# A minibinder for a Nocardioides immunity protein

The target was a contact-dependent growth inhibition system immunity protein from Nocardioides.

Target sequence: MLEDRYPALWHFLGAYLHQDWRDQYSSPQEALLDLLDGDPEEAPALIDEIDDLTTSASTEELDDLIVELGSFYRPSRDGRDAREWLNELRGLTANAIRASSRGEGRERN

Starting binder sequence: SAEEKKLRFDLRKPLYKLLRMIREAPSEEGNRYAEQIMALLADPDMDIEAGREVLERAQAWIRSQ

Modelled complex:
Amino acid sequence: MLEDRYPALWHFLGAYLHQDWRDQYSSPQEALLDLLDGDPEEAPALIDEIDDLTTSASTEELDDLIVELGSFYRPSRDGRDAREWLNELRGLTANAIRASSRGEGRERN
Amino acid sequence: SAEEKKLRFDLRKPLYKLLRMIREAPSEEGNRYAEQIMALLADPDMDIEAGREVLERAQAWIRSQ
């Protein structure tokens, strides 16, 4: 059900922030950048889904929804507000899109 | 073991990607692969050999489309 509404978040949270993710990544941001490097086409969907999720739920609900989508990282356990955390991921994703747009010019070399 | 945990972790990424690809162009055979992938992803102690086999077969099937 949730994965039908939030498939890109489900992909990121379920595969990259899975059990023992700290053995693979130093931070959730590193994990996100790894996904975006391998699957840049996920970026627009992630932005849209974060926007939908954050407008549809309270901060407390967001903390639980992140875990329900498959994450073993819970922002509140790390002292982070879930809404701020999701918006941080959104910002990183938007930056990756802008870098890719500049990379299109770089690809012409 | 630590090796096996890493192998399972690394298998989850392409399995999720395949599932998304299959669901974007639904078909009867694709749905059968999606069912197998979902069963693998639901198992915290995923059989690594089974996961590799499904990954290989589903990727080959997609390439044949």
């Amino acid at each position: 059900m949730l994965e039908d509404r939030y498939p890109a978040l489900w992909h990121f949270l379920g595969a990259y922030l899975h059990q023992d993710w700290r053995d693979q990544y130093s931070s959730p941001q590193e994990a996100l950048l790894d996904l975006l490097d391998g699957d840049p086409e996920e970026a627009p969907a992630l932005i849209d889904e974060i926007d939908d999720l954050t407008t549809s739920a309270s901060t407390e609900e967001l903390d639980d929804l992140i875990v329900e989508l498959g994450s073993f990282y819970r922002p509140s356990r790390d002292g982070r507000d879930a809404r701020e955390w999701l918006n941080e991921l959104r910002g990183l994703t938007a930056n990756a899109i802008r870098a890719s747009s500049r990379g299109e010019g770089r690809e012409r070399n | 073991s630590a090796e096996e945990k890493k192998l399972r972790f690394d298998l989850r990424k392409p399995l999720y990607k395949l599932l998304r690809m299959i669901r974007e162009a639904p078909s009867e055979e694709g749905n059968r692969y999606a069912e197998q992938i979902m069963a693998l992803l639901a198992d915290p102690d995923m059989d690594i050999e089974a996961g590799r086999e499904v990954l290989e077969r589903a990727q080959a099937w997609i390439r044949s489309q």

All structures and effects on binding were computed predictions, not measurements.

## 1. L19Y

L19Y was predicted to bind more strongly than the starting design and became the current lead. On binder helix 1, tyrosine lay against target W10 as leucine had, and binder R20 gained contact with the same tryptophan. An aromatic ring may have covered the broad indole better.

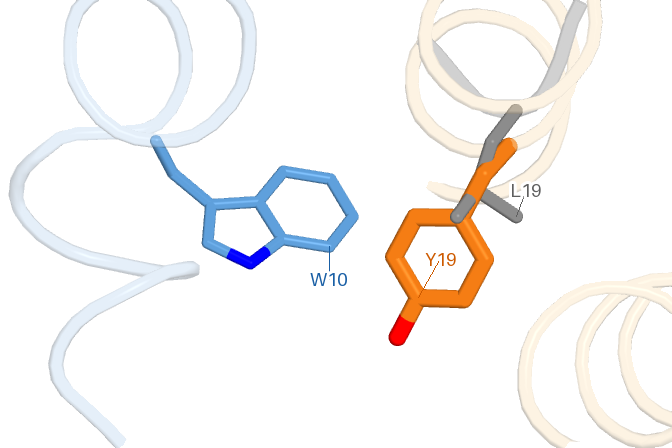
L19Y beside target W10, with the old side chain gray, the new one orange and the target blue. These views use one predicted model apiece and draw its polar contacts as dashes; the text follows the consensus of the predictions, so the two can differ.

## 2. A25N

Predicted binding of the A25N variant was level with that of the current lead. Neither side chain at this binder loop position made lasting contact with the target, and the mutation was dropped.

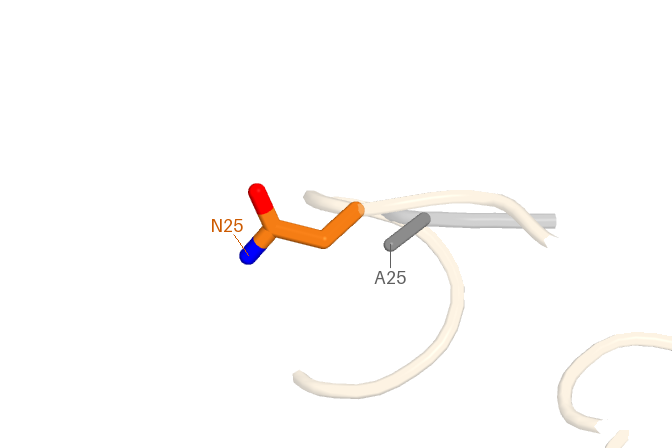
A25N, with no target residue close enough to draw.

## 3. K13S+K17A+R23N

K13S+K17A+R23N greatly weakened the modelled interaction and was discarded. Binder K13 had touched target Y16, hydrogen-bonded to target Y25 and paired with target D34. Further along helix 1, K17 had formed salt bridges with target D39 and E41, and R23 had grazed target D4. The variant could not be placed reliably. Removing positive charges opposite an acidic surface was a likely cause.

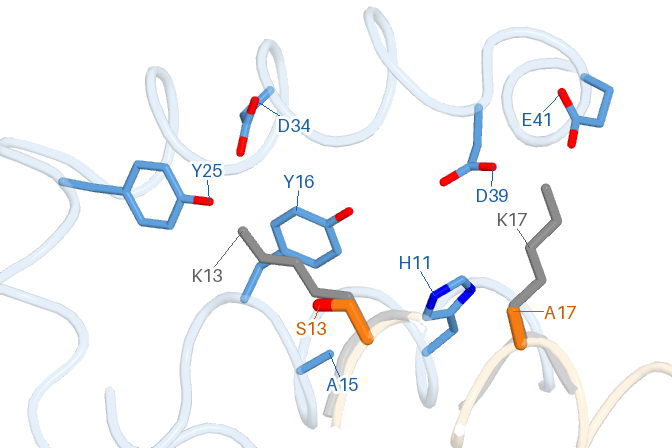
K13S+K17A laid onto the earlier pose, near target Y16, Y25, D34, D39 and E41.

## 4. E35A

With E35A, recognition of the target was expected to continue essentially unaltered. This site on binder helix 2 made no stable target contact before or after. A hydrogen bond from binder K6 to target Q24 disappeared at no evident cost, and the current lead stood.

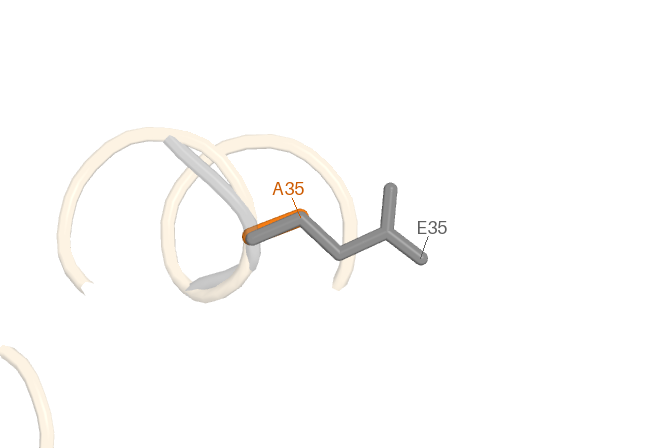
E35A, with no target residue within drawing range.

## 5. E35A+L41I+G51A

Predicted affinity after E35A+L41I+G51A improved, and the variant became the current lead. On binder helix 2, I41 reached target W10, which leucine had not steadily touched. Binder positions 35 and 51 stayed out of contact, while hydrogen bonds from binder K6 to target Q24 and from binder R12 to the target G14 backbone were lost.

Since E35A alone had been neutral, the gain plausibly came from added nonpolar packing, from alanine steadying helix 3 in place of flexible glycine, or both.

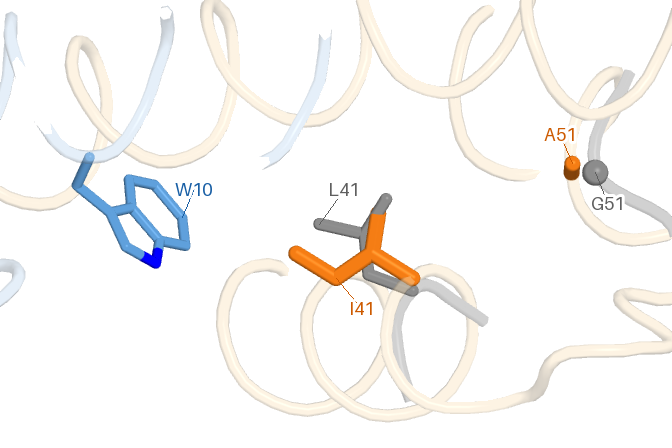
L41I+G51A, shown with target W10.

## 6. F9S+R12Y+Y16M

The F9S+R12Y+Y16M variant was predicted to perform far worse than the current lead and was rejected. On binder helix 1, F9 had nestled among target Y16, H18, W21, Q24 and Y25. Binder R12 had hydrogen-bonded to target H18, and binder Y16 had covered target W10, H11, G14 and A15. No dependable binding geometry remained, perhaps because two aromatic anchors went at once.

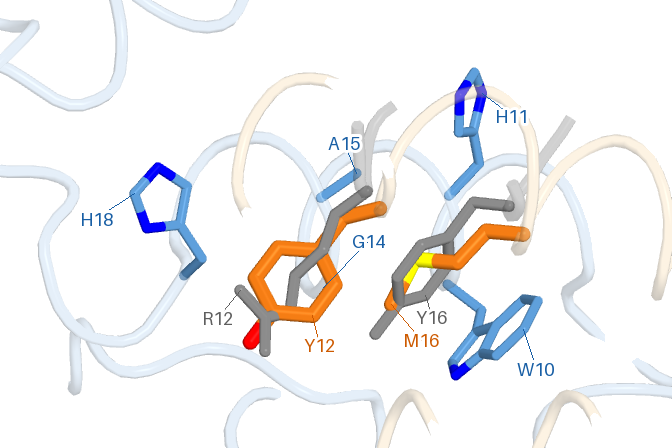
R12Y+Y16M with target W10, H11, G14, A15 and H18.

## 7. R12M

Compared with the current lead, R12M gave weaker computed binding and was not kept. Methionine rested on target A15 and H18 but lost arginine's hydrogen bond to that histidine. Binder Y16 also lost its bond to the target G14 backbone, and binder K17 its salt bridge to target E41. Nonpolar contact apparently could not replace arginine's polar one.

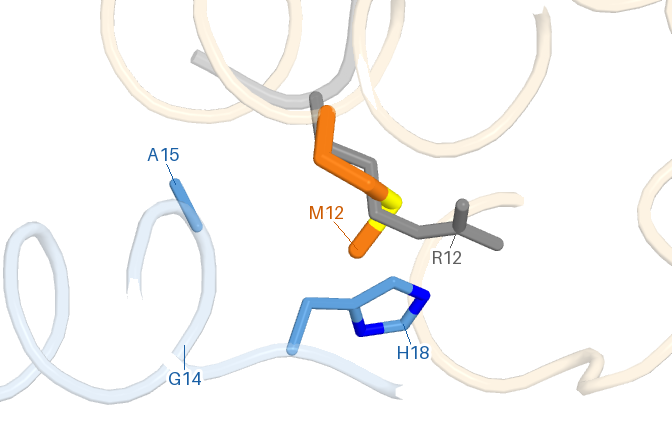
R12M beside target G14, A15 and H18.

## 8. F9Y+K17E+R20L

For F9Y+K17E+R20L, the predicted result was a large loss of binding, so the current lead stayed. Binder R20 had stretched across target P7, A8, W10 and H11 and paired with target E42, a salt bridge that leucine cannot form. K17E put an acid where lysine had faced target D39 and E41, and F9Y added a hydroxyl at a closely surrounded site. Any of these could have contributed, as the variant's placement was uncertain.

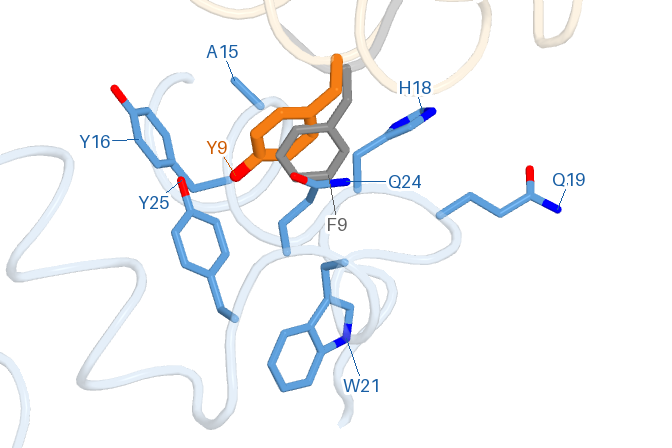
F9Y laid onto the earlier pose, among target Y16, H18, W21, Q24 and Y25.

## 9. K6Y

K6Y sharply weakened the predicted interaction and was set aside. The lysine on binder helix 1 had only brushed target Q24, and tyrosine found no lasting partner. The contacts did not explain so large a loss.

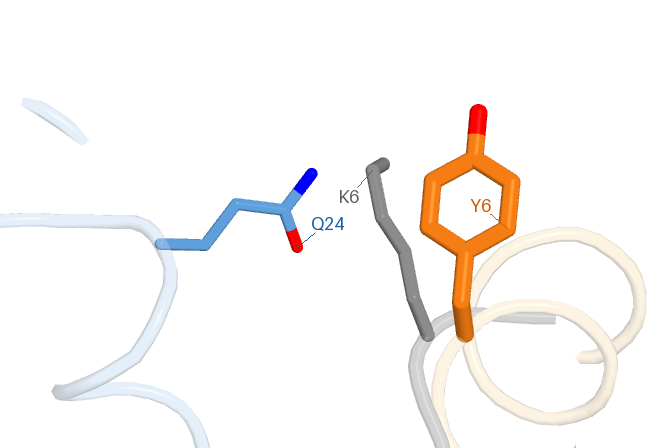
K6Y near target Q24.

## 10. K13Y+Y16L+M38S

With K13Y+Y16L+M38S, recognition was expected to deteriorate severely, and the set was dropped. The binder gave up the charge that had paired with target D34, the ring that had lain over target G14 and A15, and a helix 2 methionine that had touched target E3 and W10. No trustworthy complex emerged, and the three effects could not be separated.

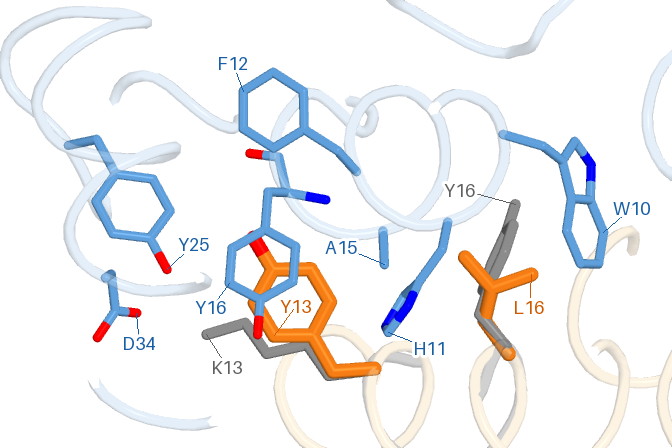
K13Y+Y16L laid onto the earlier pose, with target W10, H11, A15, Y16, Y25 and D34.

## 11. K6R+F9R+A39E

Computed affinity after K6R+F9R+A39E was greatly reduced, and the current lead was retained. Binder R9 kept contact with target H18 and Q24 but not with target Y16, W21 or Y25. Binder R12 let go of target H18, and binder Y16 lost its hydrogen bond to target G14.

Arginine probably suited the aromatic pocket poorly. Binder R6 and E39 made no stable target contacts, but the sensitivity of position 6 in trial 9 cautioned against blaming F9R alone.

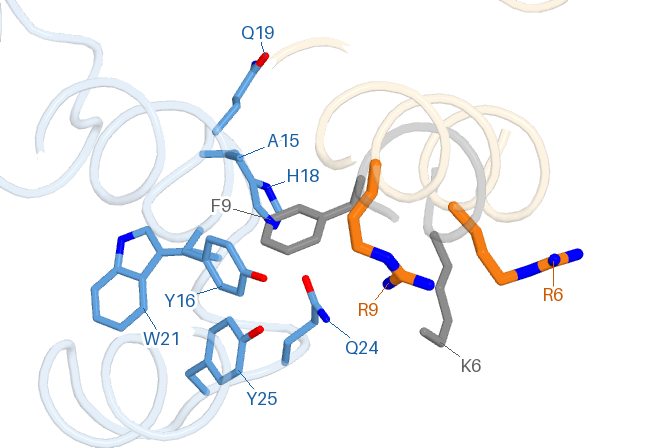
K6R+F9R with target Y16, H18, W21, Q24 and Y25.

## 12. Y16F+Y19L+I41L

The Y16F+Y19L+I41L variant was predicted to perform on par with the current lead and was not adopted. Binder F16 preserved the ring's packing, though it had no hydroxyl for the target G14 backbone. Binder R12 now bonded to that backbone and touched target A15, possibly in compensation.

Binder L19 still met target W10, but binder L41 and R20 did not, and R20 lost its hydrogen bond to target H11. That two earlier mutations could be reversed without net cost suggested that their value depended on context.

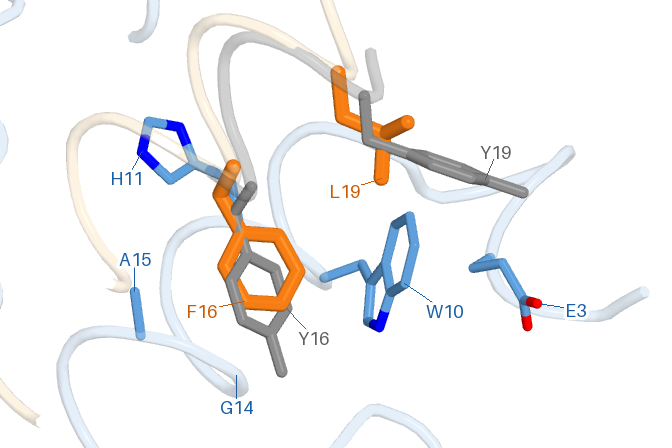
Y16F+Y19L with target E3, W10, H11, G14 and A15.

## 13. F9W+R23Y+P44H

Relative to the current lead, F9W+R23Y+P44H had far weaker predicted binding and was rejected. Tryptophan may have been too bulky for the pocket that had held binder F9. R23Y also removed the charge that had paired with target D4, while binder loop residue P44 had only skimmed target Q19. Without a credible binding geometry, the cause stayed open.

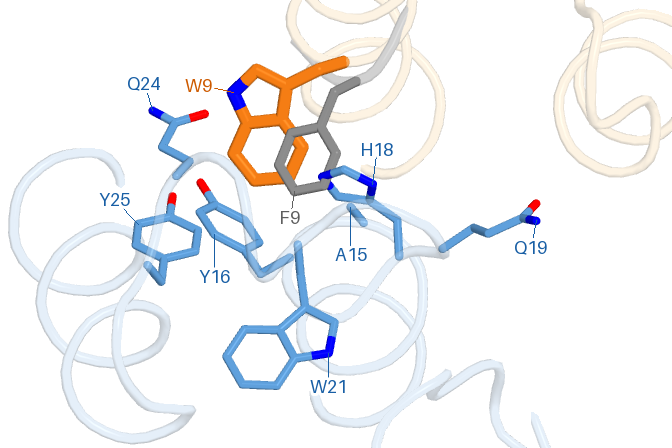
F9W among target Y16, H18, W21, Q24 and Y25.

## 14. Y19F+I41L+A58V

Modelled binding of Y19F+I41L+A58V showed a loss relative to the current lead, which remained in place. Binder F19 kept contact with target W10 but not target E3, and binder L41 no longer reached that tryptophan. Position 58 on binder helix 3 stayed off the interface. Thinner packing may have mattered, but trial 12 had tolerated similar losses, so valine's poorer fit to a helix was also a candidate.

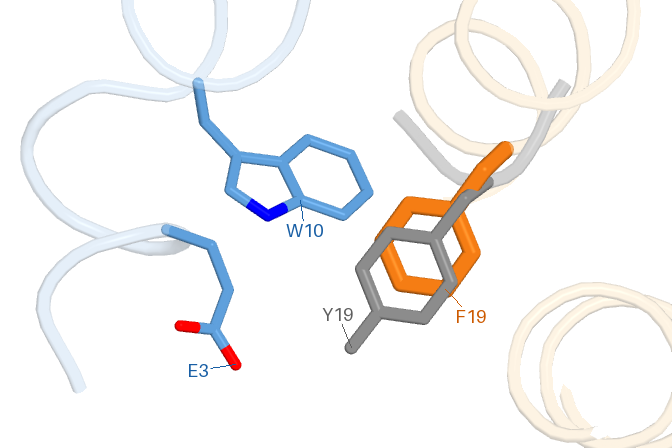
Y19F beside target E3 and W10.

## 15. K6H+K13N+Y19Q

K6H+K13N+Y19Q severely weakened the computed interaction and was discarded. Asparagine lacked the reach and charge with which binder K13 had engaged target Y25 and D34, and glutamine offered target W10 less nonpolar surface than binder Y19 had. The sensitive binder position 6 changed too, and the variant's own contacts could not be established.

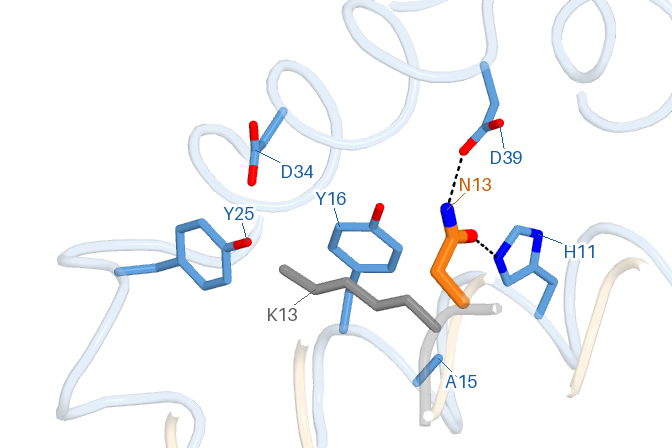
K13N near target H11, Y16, Y25, D34 and D39.

## 16. D10E+L18T+A39E

With D10E+L18T+A39E, recognition was expected to improve, and this variant became the current lead. On binder helix 1, the longer E10 just reached target Q24, whereas aspartate had had no regular partner. Binder positions 18 and 39 made no stable target contact before or after. The contacts explained little of the gain, and no single mutation could be credited.

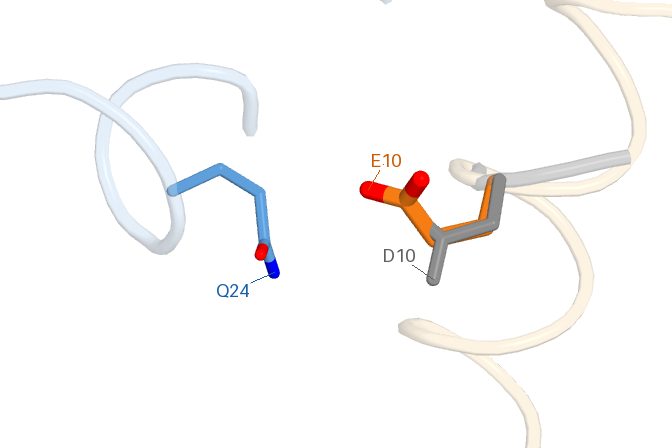
D10E near target Q24.

## 17. K13D

Predicted affinity after K13D was reduced, and the mutation was not kept. Aspartate hydrogen-bonded to target H11 but gave up lysine's contacts with target Y16, Y25 and D34, and sat near the like charge of target D39. Binder F9 also slipped from target Y16 and W21, and binder R12 lost its hydrogen bond to target H18. Reversing the charge opposite this acidic patch appeared to loosen the neighbouring contacts as well.

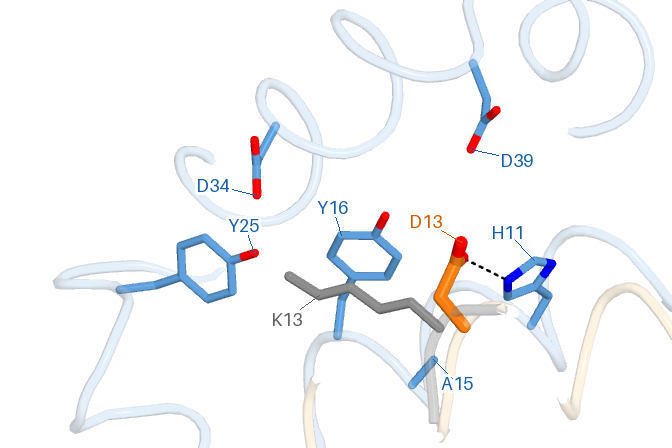
K13D with target H11, Y16, Y25, D34 and D39.

## 18. R12Y+Y16M+K17N

The R12Y+Y16M+K17N variant was predicted to perform far worse than the current lead and was dropped. It replaced the binder side chains that had hydrogen-bonded to target H18 and G14 and paired with target D39 and E41. As in trial 6, which shared R12Y+Y16M, no reliable complex resulted. Keeping binder F9 was evidently not enough.

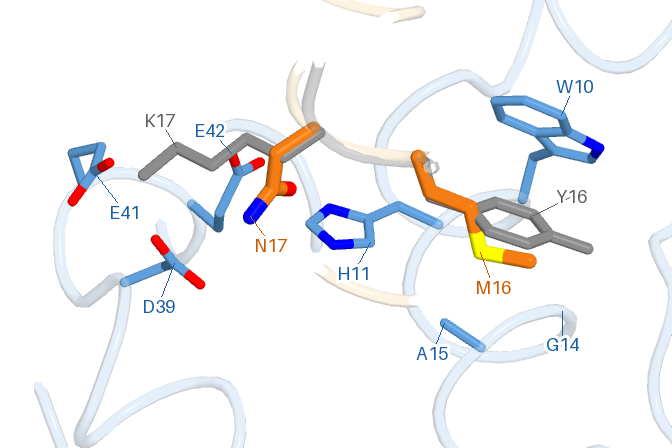
Y16M+K17N laid onto the earlier pose, near target W10, H11, G14, D39 and E41.

## 19. R23S

R23S and the current lead were about equivalent in predicted binding, and arginine was retained. Serine lost the salt bridge to target D4 and made no replacement contact. This ion pair at the end of binder helix 1 may have been too exposed to water to contribute much.

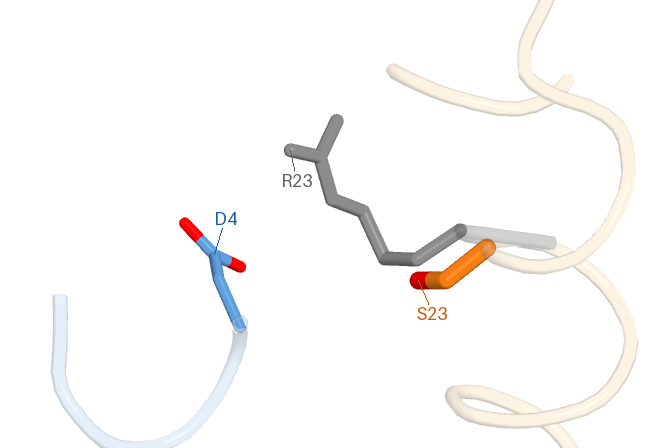
R23S near target D4.

## The final design and what the target wanted

The best design came from trial 16 and carried D10E+L18T+L19Y+E35A+A39E+L41I+G51A. It was predicted to bind far better than the start, through a confidently modelled interface.

Final binder sequence: SAEEKKLRFELRKPLYKTYRMIREAPSEEGNRYAAQIMELIADPDMDIEAAREVLERAQAWIRSQ

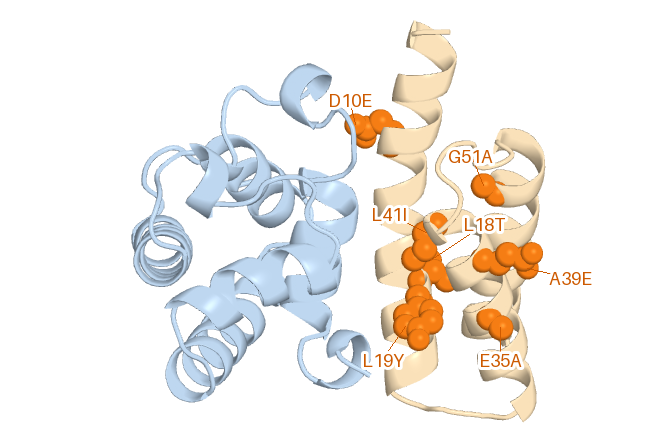
The final complex, with the target pale blue, the binder pale orange and side chains that differ from the start as orange spheres.

The predictions favored a binder whose first helix combined aromatic anchors with long, basic side chains. Binder F9 filled the pocket around target Y16, W21 and Y25, and an aromatic ring at binder position 16, tyrosine or in one combination phenylalanine, covered target G14 and A15. Binder R12 hydrogen-bonded to target H18, while binder K5, K13, K17 and R20 met target D20, D34, D39/E41 and E42, respectively. Binder Y19, M38 and I41 supplied nonpolar cover for target W10, with some latitude at positions 19 and 41. Binder positions 23, 25 and 35 tolerated the single changes tried.

Single mutations argued against methionine at binder position 12, an acid at 13 and tyrosine at 6. Every combination that replaced binder F9, removed the ring at 16 or took the positive charge from 17 or 20 was predicted to bind far more weakly, although those effects were never isolated. On balance, the predictions favored keeping this aromatic and basic face intact and varying the residues around it.